# Mutating a nanobody against YhbY

The target was the ribosome assembly RNA-binding protein YhbY from Bacillota.

Target sequence: MMLTKKEKNQLKKAATNLKPVVLIGKDGITQNVIQSIQQVIKKQELIKISILKTYSGLEKEELAELLASVTSSEVVFIIGRTIILYKKNKEINAYGTN

Starting nanobody, numbered sequentially along the chain: QVQLVESGGSLVQPGGSLRLSCAASGRTDILTTMGWFRQAPGKEREFVAAIFLYGSTINYADSAKGRFTLSRDNTKNTVYLQMNSLKPDDTAVYYCAAADFNGRLRRADDAAYWGQGTQVTVSS

The predicted pose of the binder on its target:
């Protein structure tokens, strides 16, 4: 399940006004963080994750790849200290992706 | 709950080659990085190489660059260290190590899991 370039550009624009729903702090990725992402992304499909300055683990690109893998989602965009994840919910499909 | 088992350590002549294997079992889904450290007699464990399991990033210690190659099996939780042009200074116990979700694997303190070690001896 891969987003096209057009779909990623659409989702990047839509993500501009999103508020972060999950924060990654000094404790890093915990089971609670993973479960929170899984629950929120199921309903919102497109979410913003913020990496706090207290986090000192993986590089942001590695962190994004890990989060996408363990939540079965796709990385849309990384900017500054934020990661945008997308997971289509067929019953919602608010962003109109295939 | 993760076990790491090394194999492949042996006696080899200078200039020779050796391939080490490390198989991970148990809760391997929590691992982010696997790699190798080594410990020569009277020295502390030192980093050799590590691979990020959710991408393609591999990091090598300066002493390993150009001579050692780290790789992994796509379908098994196994990493390999191919060691070429071996020198007596490479003699050590080689330890497989792994980090969980929040770990880089650069220093021994980063490792959440260790294997028992495999002896590599380079001697004529």

All structures and outcomes here were predicted by computation, and none was tested experimentally.

## 1. T33D/T57S/F101L

The first candidate, T33D/T57S/F101L, was predicted to bind better than the starting nanobody. In CDR3, Phe101 had packed against the target's helical Leu66 and Val70, and the smaller Leu101 kept only Leu66. Binder position 33 had no steady contact before or after, and Ser57 lost threonine's faint touch on target Glu62.

Elsewhere, binder Tyr54 gained packing on target Glu65, and binder Arg104 on target Leu58 and Glu62. The loops may have settled more closely, though no single mutation could be credited. This candidate became the template for further mutations.

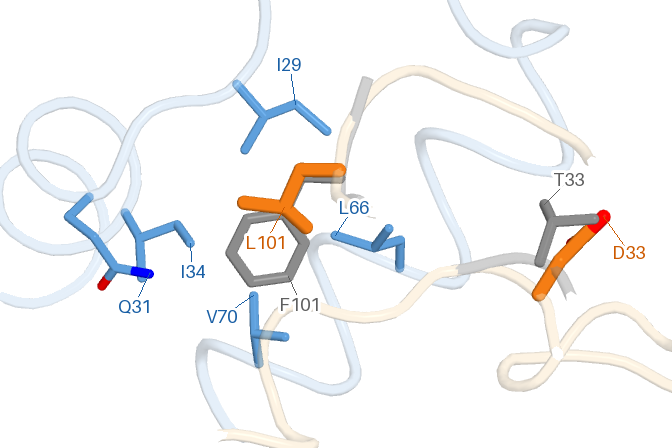
F101L and T33D with target Ile29, Leu66 and Val70, showing old side chains in gray, new ones in orange and target residues in blue. Throughout, dashed lines are the polar contacts of just the one model drawn; the text counts only contacts that most of the models share.

## 2. D29E/F52Y/N102Y

Computed binding went down sharply with D29E/F52Y/N102Y. In the template, Asp29 grazed target Val70 and Phe52 rested on target Glu62. Binder Asn102 did more, packing against the target's Gly28 and Ile29 and hydrogen bonding to its Ile29 backbone and Tyr55. The candidate could not be placed reliably, so its new contacts were unknown.

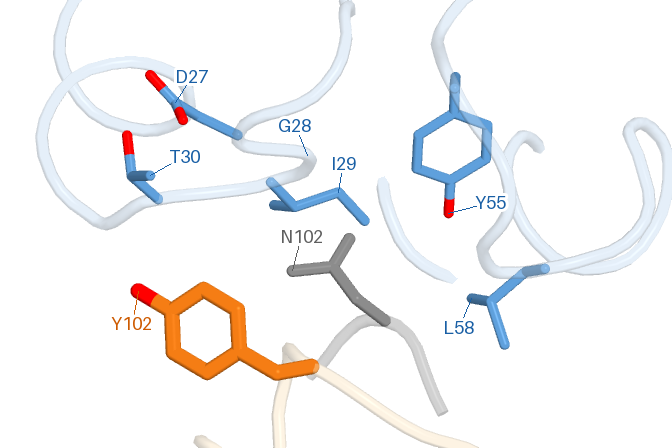
N102Y, overlaid on the template's pose, with target Gly28, Ile29 and Tyr55.

## 3. N102Y

Alone, N102Y was predicted to destabilize the complex greatly, and no dependable pose emerged. Asparagine's compact amide can both donate and accept hydrogen bonds, which suited the target's Ile29 backbone and Tyr55. A bulky ring probably could not reproduce that geometry. This mutation could have been enough to explain the previous result.

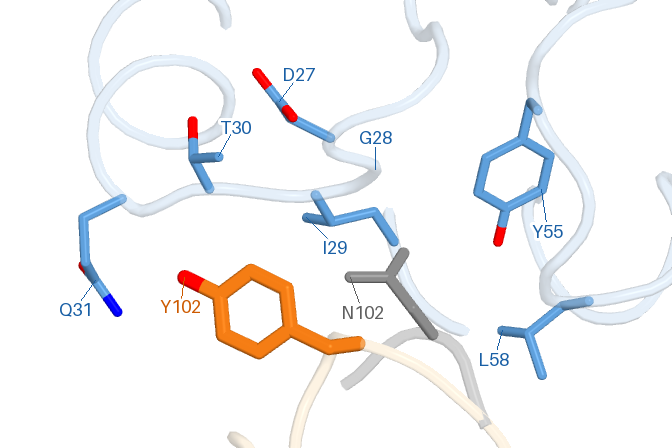
N102Y beside the target loop from Asp27 to Ile29 and target Tyr55.

## 4. Y54E/L101V/G103R

Y54E/L101V/G103R was expected to reduce affinity severely. The template's Tyr54 lay across target Glu65, Leu66, Ser69 and Val70, while its Leu101 met target Leu66 and its Gly103 brushed target Leu58. The new arrangement was uncertain. Glutamate may have cost aromatic packing and repelled target Glu65, and valine has less reach than leucine, but these effects could not be separated.

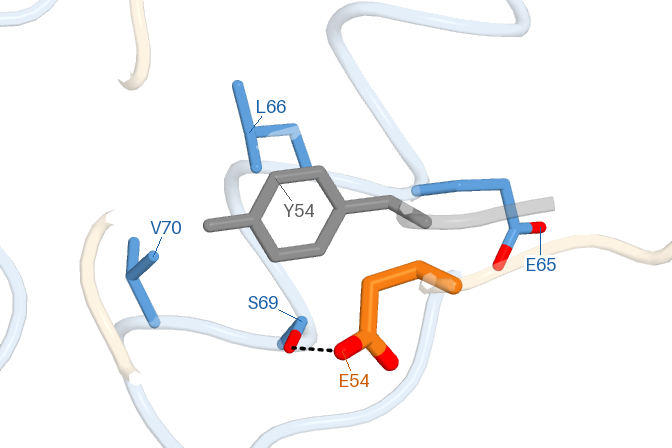
Y54E with target Glu65, Leu66, Ser69 and Val70.

## 5. R104A

The R104A candidate was predicted to bind far worse. Binder Arg104 had lain against target Leu58 and Glu62 and formed a salt bridge with the latter. Alanine offers neither the long chain nor the positive charge, and the candidate had no convincing placement. Either property, or both, could have mattered.

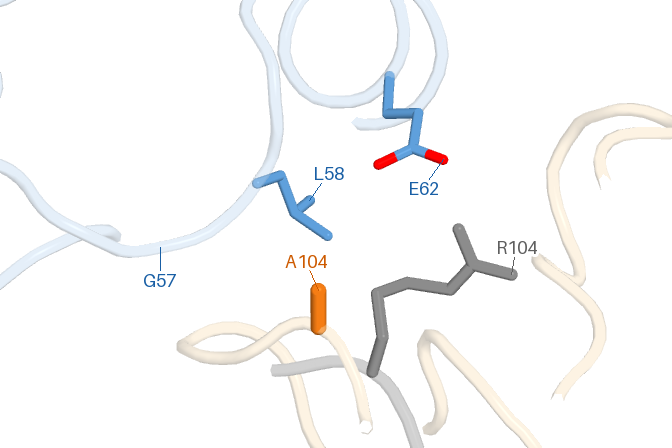
R104A with target Gly57, Leu58 and Glu62.

## 6. R27I/D29T/Y54L

With R27I/D29T/Y54L, computed binding went down. Binder Arg27 and Asp29 had only skimmed target Gln31 and Val70, respectively, whereas binder Tyr54 covered a stretch of helix. Losing that broad ring was a plausible cause, although the pose was too uncertain to show it and the CDR1 mutations may have contributed.

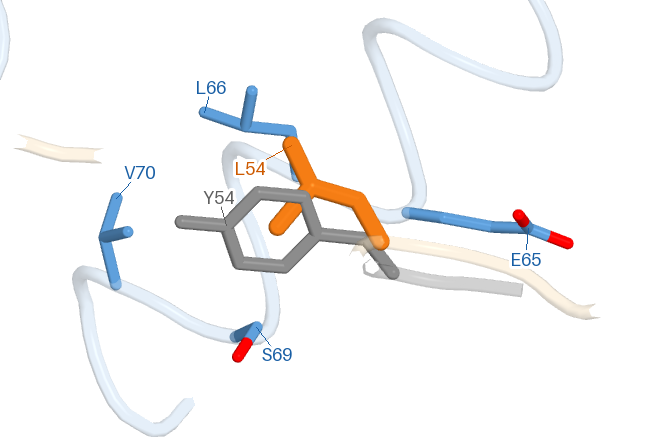
Y54L, superimposed on the template's pose, with target Glu65, Leu66, Ser69 and Val70.

## 7. F52P/G55L/N102Y

F52P/G55L/N102Y was predicted to destabilize the complex severely. It removed the binder's Phe52 ring from target Glu62, enlarged its Gly55 beside target Glu65, and again replaced its hydrogen-bonding Asn102. No trustworthy pose resulted. Because N102Y was so damaging alone, little could be learned about the CDR2 mutations.

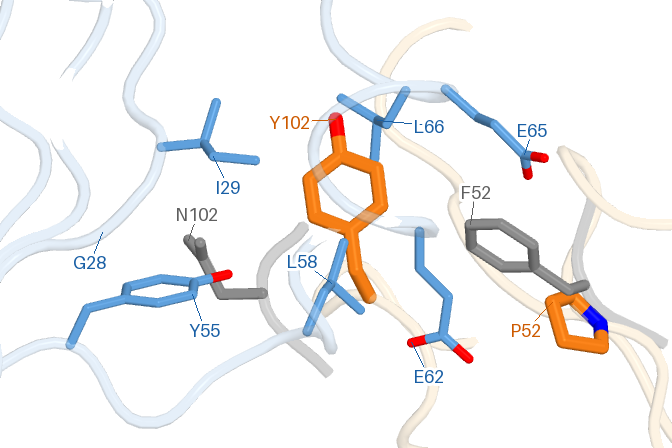
N102Y and F52P, mapped onto the template's pose, with target Ile29, Tyr55 and Glu62.

## 8. T32K/F52I/G103S

Expected affinity fell steeply with T32K/F52I/G103S. Binder Thr32 and Gly103 had lightly touched target Leu66 and Leu58, respectively, and binder Phe52 had packed against target Glu62. A charged lysine near leucine may have been unwelcome, or branched isoleucine a poor substitute for a flat ring. Without a reliable pose, the cause stayed open.

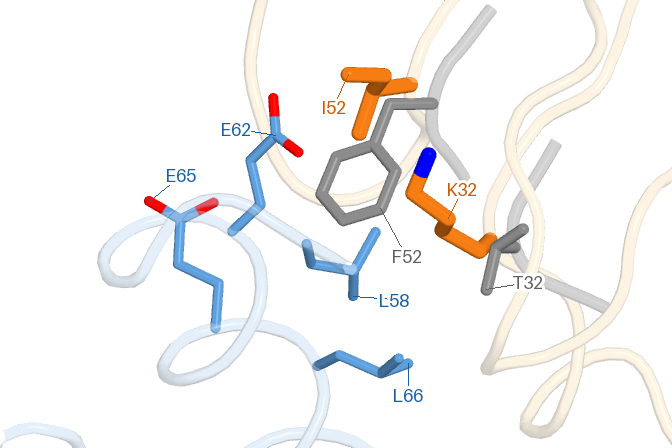
F52I and T32K with target Leu58, Glu62 and Leu66.

## 9. L101K

L101K gave a candidate predicted to bind much worse. The binder's Leu101 had made a nonpolar contact with target Leu66, and with lysine no clear binding mode was found. Burying a charge without a partner is costly, which probably explained the preference for leucine on this hydrophobic patch.

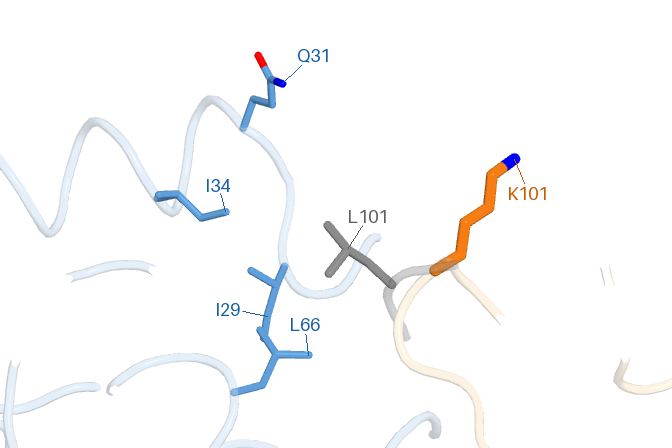
L101K with target Ile29, Ile34 and Leu66.

## 10. G103R

G103R was expected to enhance affinity. Like the glycine before it, binder Arg103 only grazed target Leu58, so the contacts did not explain the gain. One possibility was that replacing flexible glycine steadied CDR3. The mutation had also been in candidate 4, showing how a useful change can be masked by its companions. It was carried into the template.

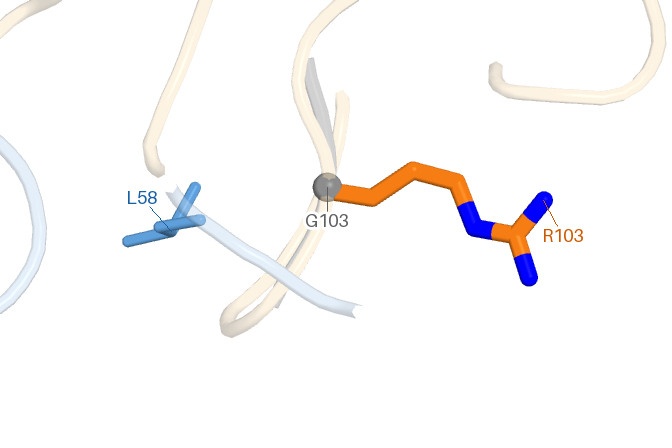
G103R beside target Leu58.

## 11. Y54W

Y54W was predicted to destabilize the complex. Binder Trp54 kept tyrosine's packing on target Leu66, Ser69 and Val70 but lost that on Glu65. Being aromatic was apparently not enough, and the larger indole may have fitted this helix face less well. The template kept Tyr54.

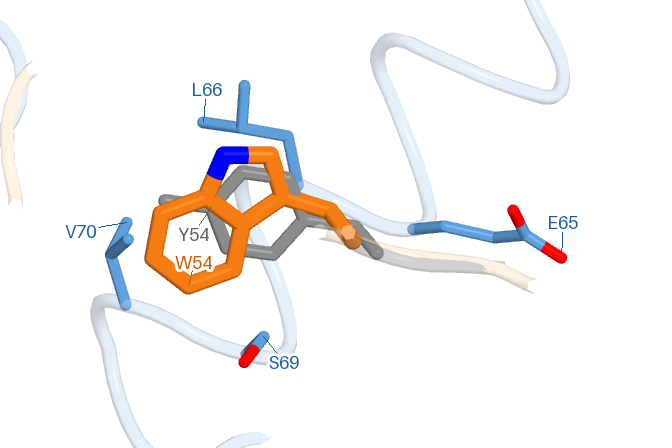
Y54W with target Glu65, Leu66, Ser69 and Val70.

## 12. T32A/R103I/A108P

Computed binding went up with T32A/R103I/A108P. In this template Thr32 had packed on target Leu66, which Ala32 merely brushed. Binder Ile103 kept a marginal touch on target Leu58, and binder position 108 still made no steady contact.

Meanwhile, binder Phe52 gained packing on target Leu58 and Leu66, while binder Leu101 lost a contact with target Ile29. Alanine may have made room for the ring, and proline may have stiffened CDR3, but neither was tested alone. All three mutations entered the template.

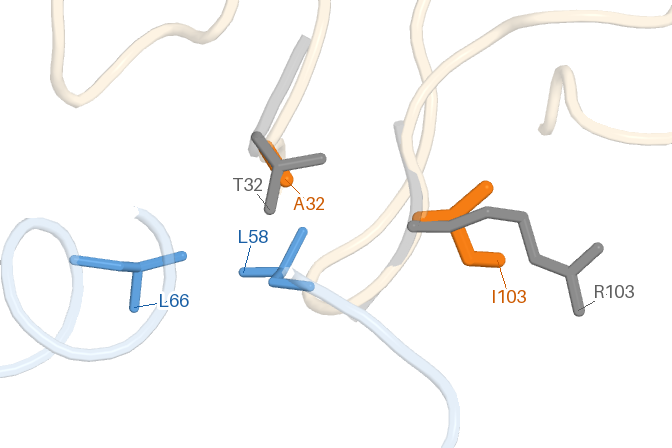
T32A and R103I with target Leu58 and Leu66.

## 13. A32T/S57T/L101F

A32T/S57T/L101F, which restored three starting residues, was predicted to bind far worse. Binder Phe101 reached target Ile29 and Ile34 as well as Leu66. Binder Thr32 packed on target Leu58 instead of skimming Leu66, and binder Thr57 lost serine's light touch on target Glu62.

The binder's Phe52, however, came off target Leu66. The bulkier residues may have crowded it out, a reminder that extra contacts at a mutated position need not improve the whole interface.

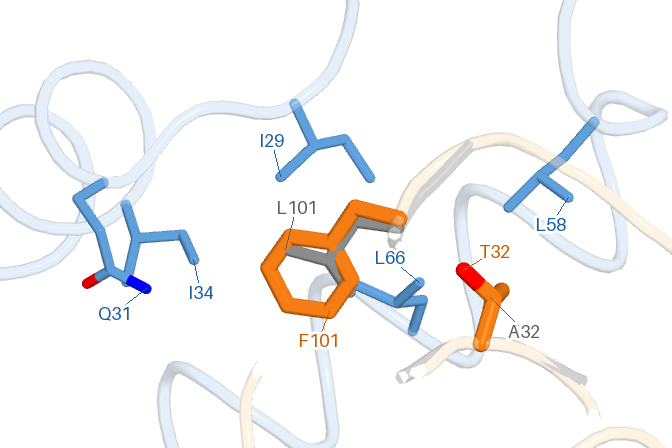
L101F and A32T with target Ile29, Ile34, Leu58 and Leu66.

## 14. S57Q

S57Q left computed binding essentially unchanged. Binder Ser57 had hardly reached target Glu62, whereas the longer Gln57 hydrogen bonded to target Glu65. That bond may only have repaid the cost of displacing water and ordering a flexible side chain. The template retained serine.

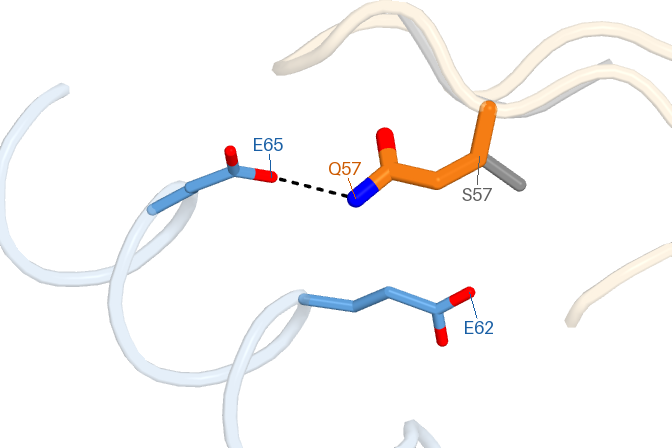
S57Q with target Glu62 and Glu65.

## 15. S57T/I103G/D109E

S57T/I103G/D109E was expected to reduce affinity greatly. Little changed at the mutated binder positions: 57 lost its faint touch on target Glu62, 103 still grazed target Leu58, and 109 had no lasting contact. Yet binder Asn102 lost its hydrogen bond to target Tyr55. A neighboring glycine may have loosened the loop, consistent with candidate 10, though the other mutations could share the blame.

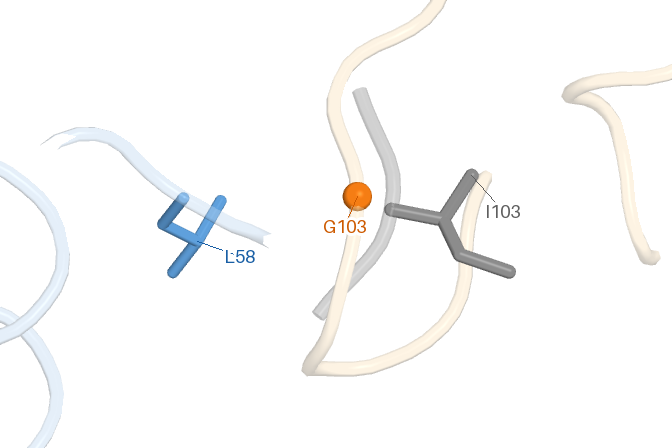
I103G beside target Leu58.

## 16. Y54K/S57H/N102F

For Y54K/S57H/N102F, computed binding dropped far below the template's. The binder gave up the Tyr54 ring that covered target Leu66, Ser69 and Val70, along with its peripheral Ser57 and its Asn102 amide. The pose was doubtful, but a phenylalanine side chain cannot supply the hydrogen bonds to target Ile29 and Tyr55, which likely contributed.

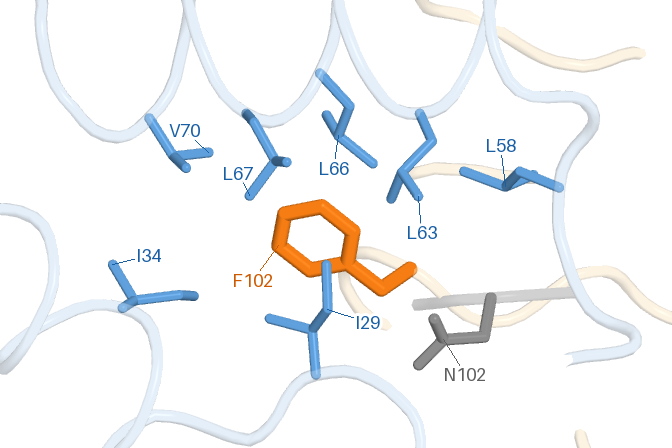
N102F with target Ile29, Ile34, Leu58 and Leu66.

## 17. Y54F/G55I/R104E

Y54F/G55I/R104E was predicted to destabilize the complex strongly, leaving no credible pose. At binder position 104, a like charge replaced the salt-bridge partner of target Glu62, making repulsion a reasonable suspect. The effects of removing the binder's Tyr54 hydroxyl and enlarging its Gly55 near target Glu65 could not be judged separately.

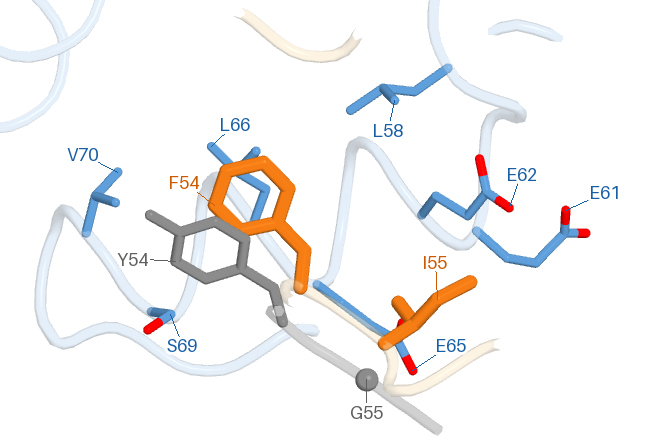
Y54F and G55I, overlaid on the template's pose, with target Glu65, Leu66, Ser69 and Val70.

## 18. Y54W/N102W/I103M

The Y54W/N102W/I103M candidate was predicted to bind much worse, and its contacts could not be established. Y54W had already been unfavorable alone, and tryptophan at binder position 102 probably disrupted the hydrogen bonds to target Ile29 and Tyr55. Any effect of binder Met103, replacing an isoleucine that just reached target Leu58, was obscured.

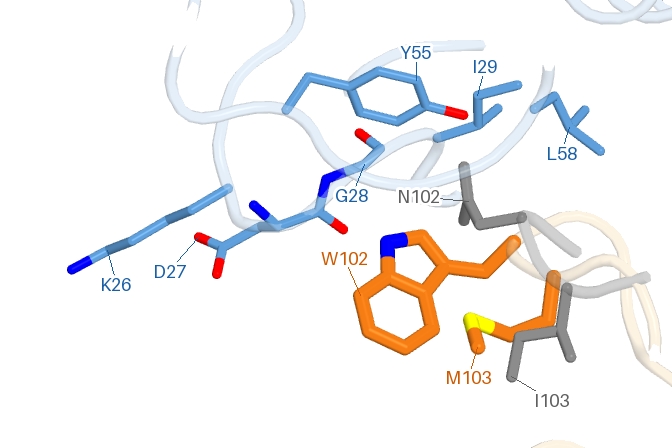
N102W and I103M with target Gly28, Ile29, Tyr55 and Leu58.

## The resulting nanobody

Candidate 12 was the best overall and was predicted to bind far better than the start. It carried T32A/T33D/T57S/F101L/G103I/A108P.

Final sequence: QVQLVESGGSLVQPGGSLRLSCAASGRTDILADMGWFRQAPGKEREFVAAIFLYGSSINYADSAKGRFTLSRDNTKNTVYLQMNSLKPDDTAVYYCAAADLNIRLRRPDDAAYWGQGTQVTVSS

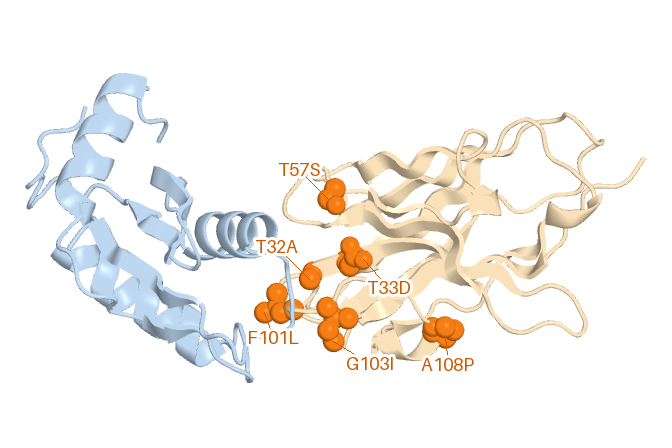
The final complex, with the target in pale blue, the binder in pale orange and side chains that differ from the start as orange spheres.

## What YhbY wants from a binder

The predictions favored an interface carried by binder positions 52, 54, 101, 102 and 104. Phe52 supplied a flat ring against target Leu58, Glu62 and Leu66, and Tyr54 another across target Leu66, Ser69 and Val70. Leu101 gave a medium-sized nonpolar partner for target Leu66. Asn102 offered a small amide to the target's Ile29 backbone and Tyr55, and Arg104 a long, positive side chain to target Glu62.

Predicted gains came mostly from around this core: a residue other than glycine at binder position 103 and, only in combination, changes such as Ala32, Leu101 and Pro108. Single mutations in the binder argued against a bulky ring at 102, lysine at 101, truncation of Arg104 and tryptophan at 54.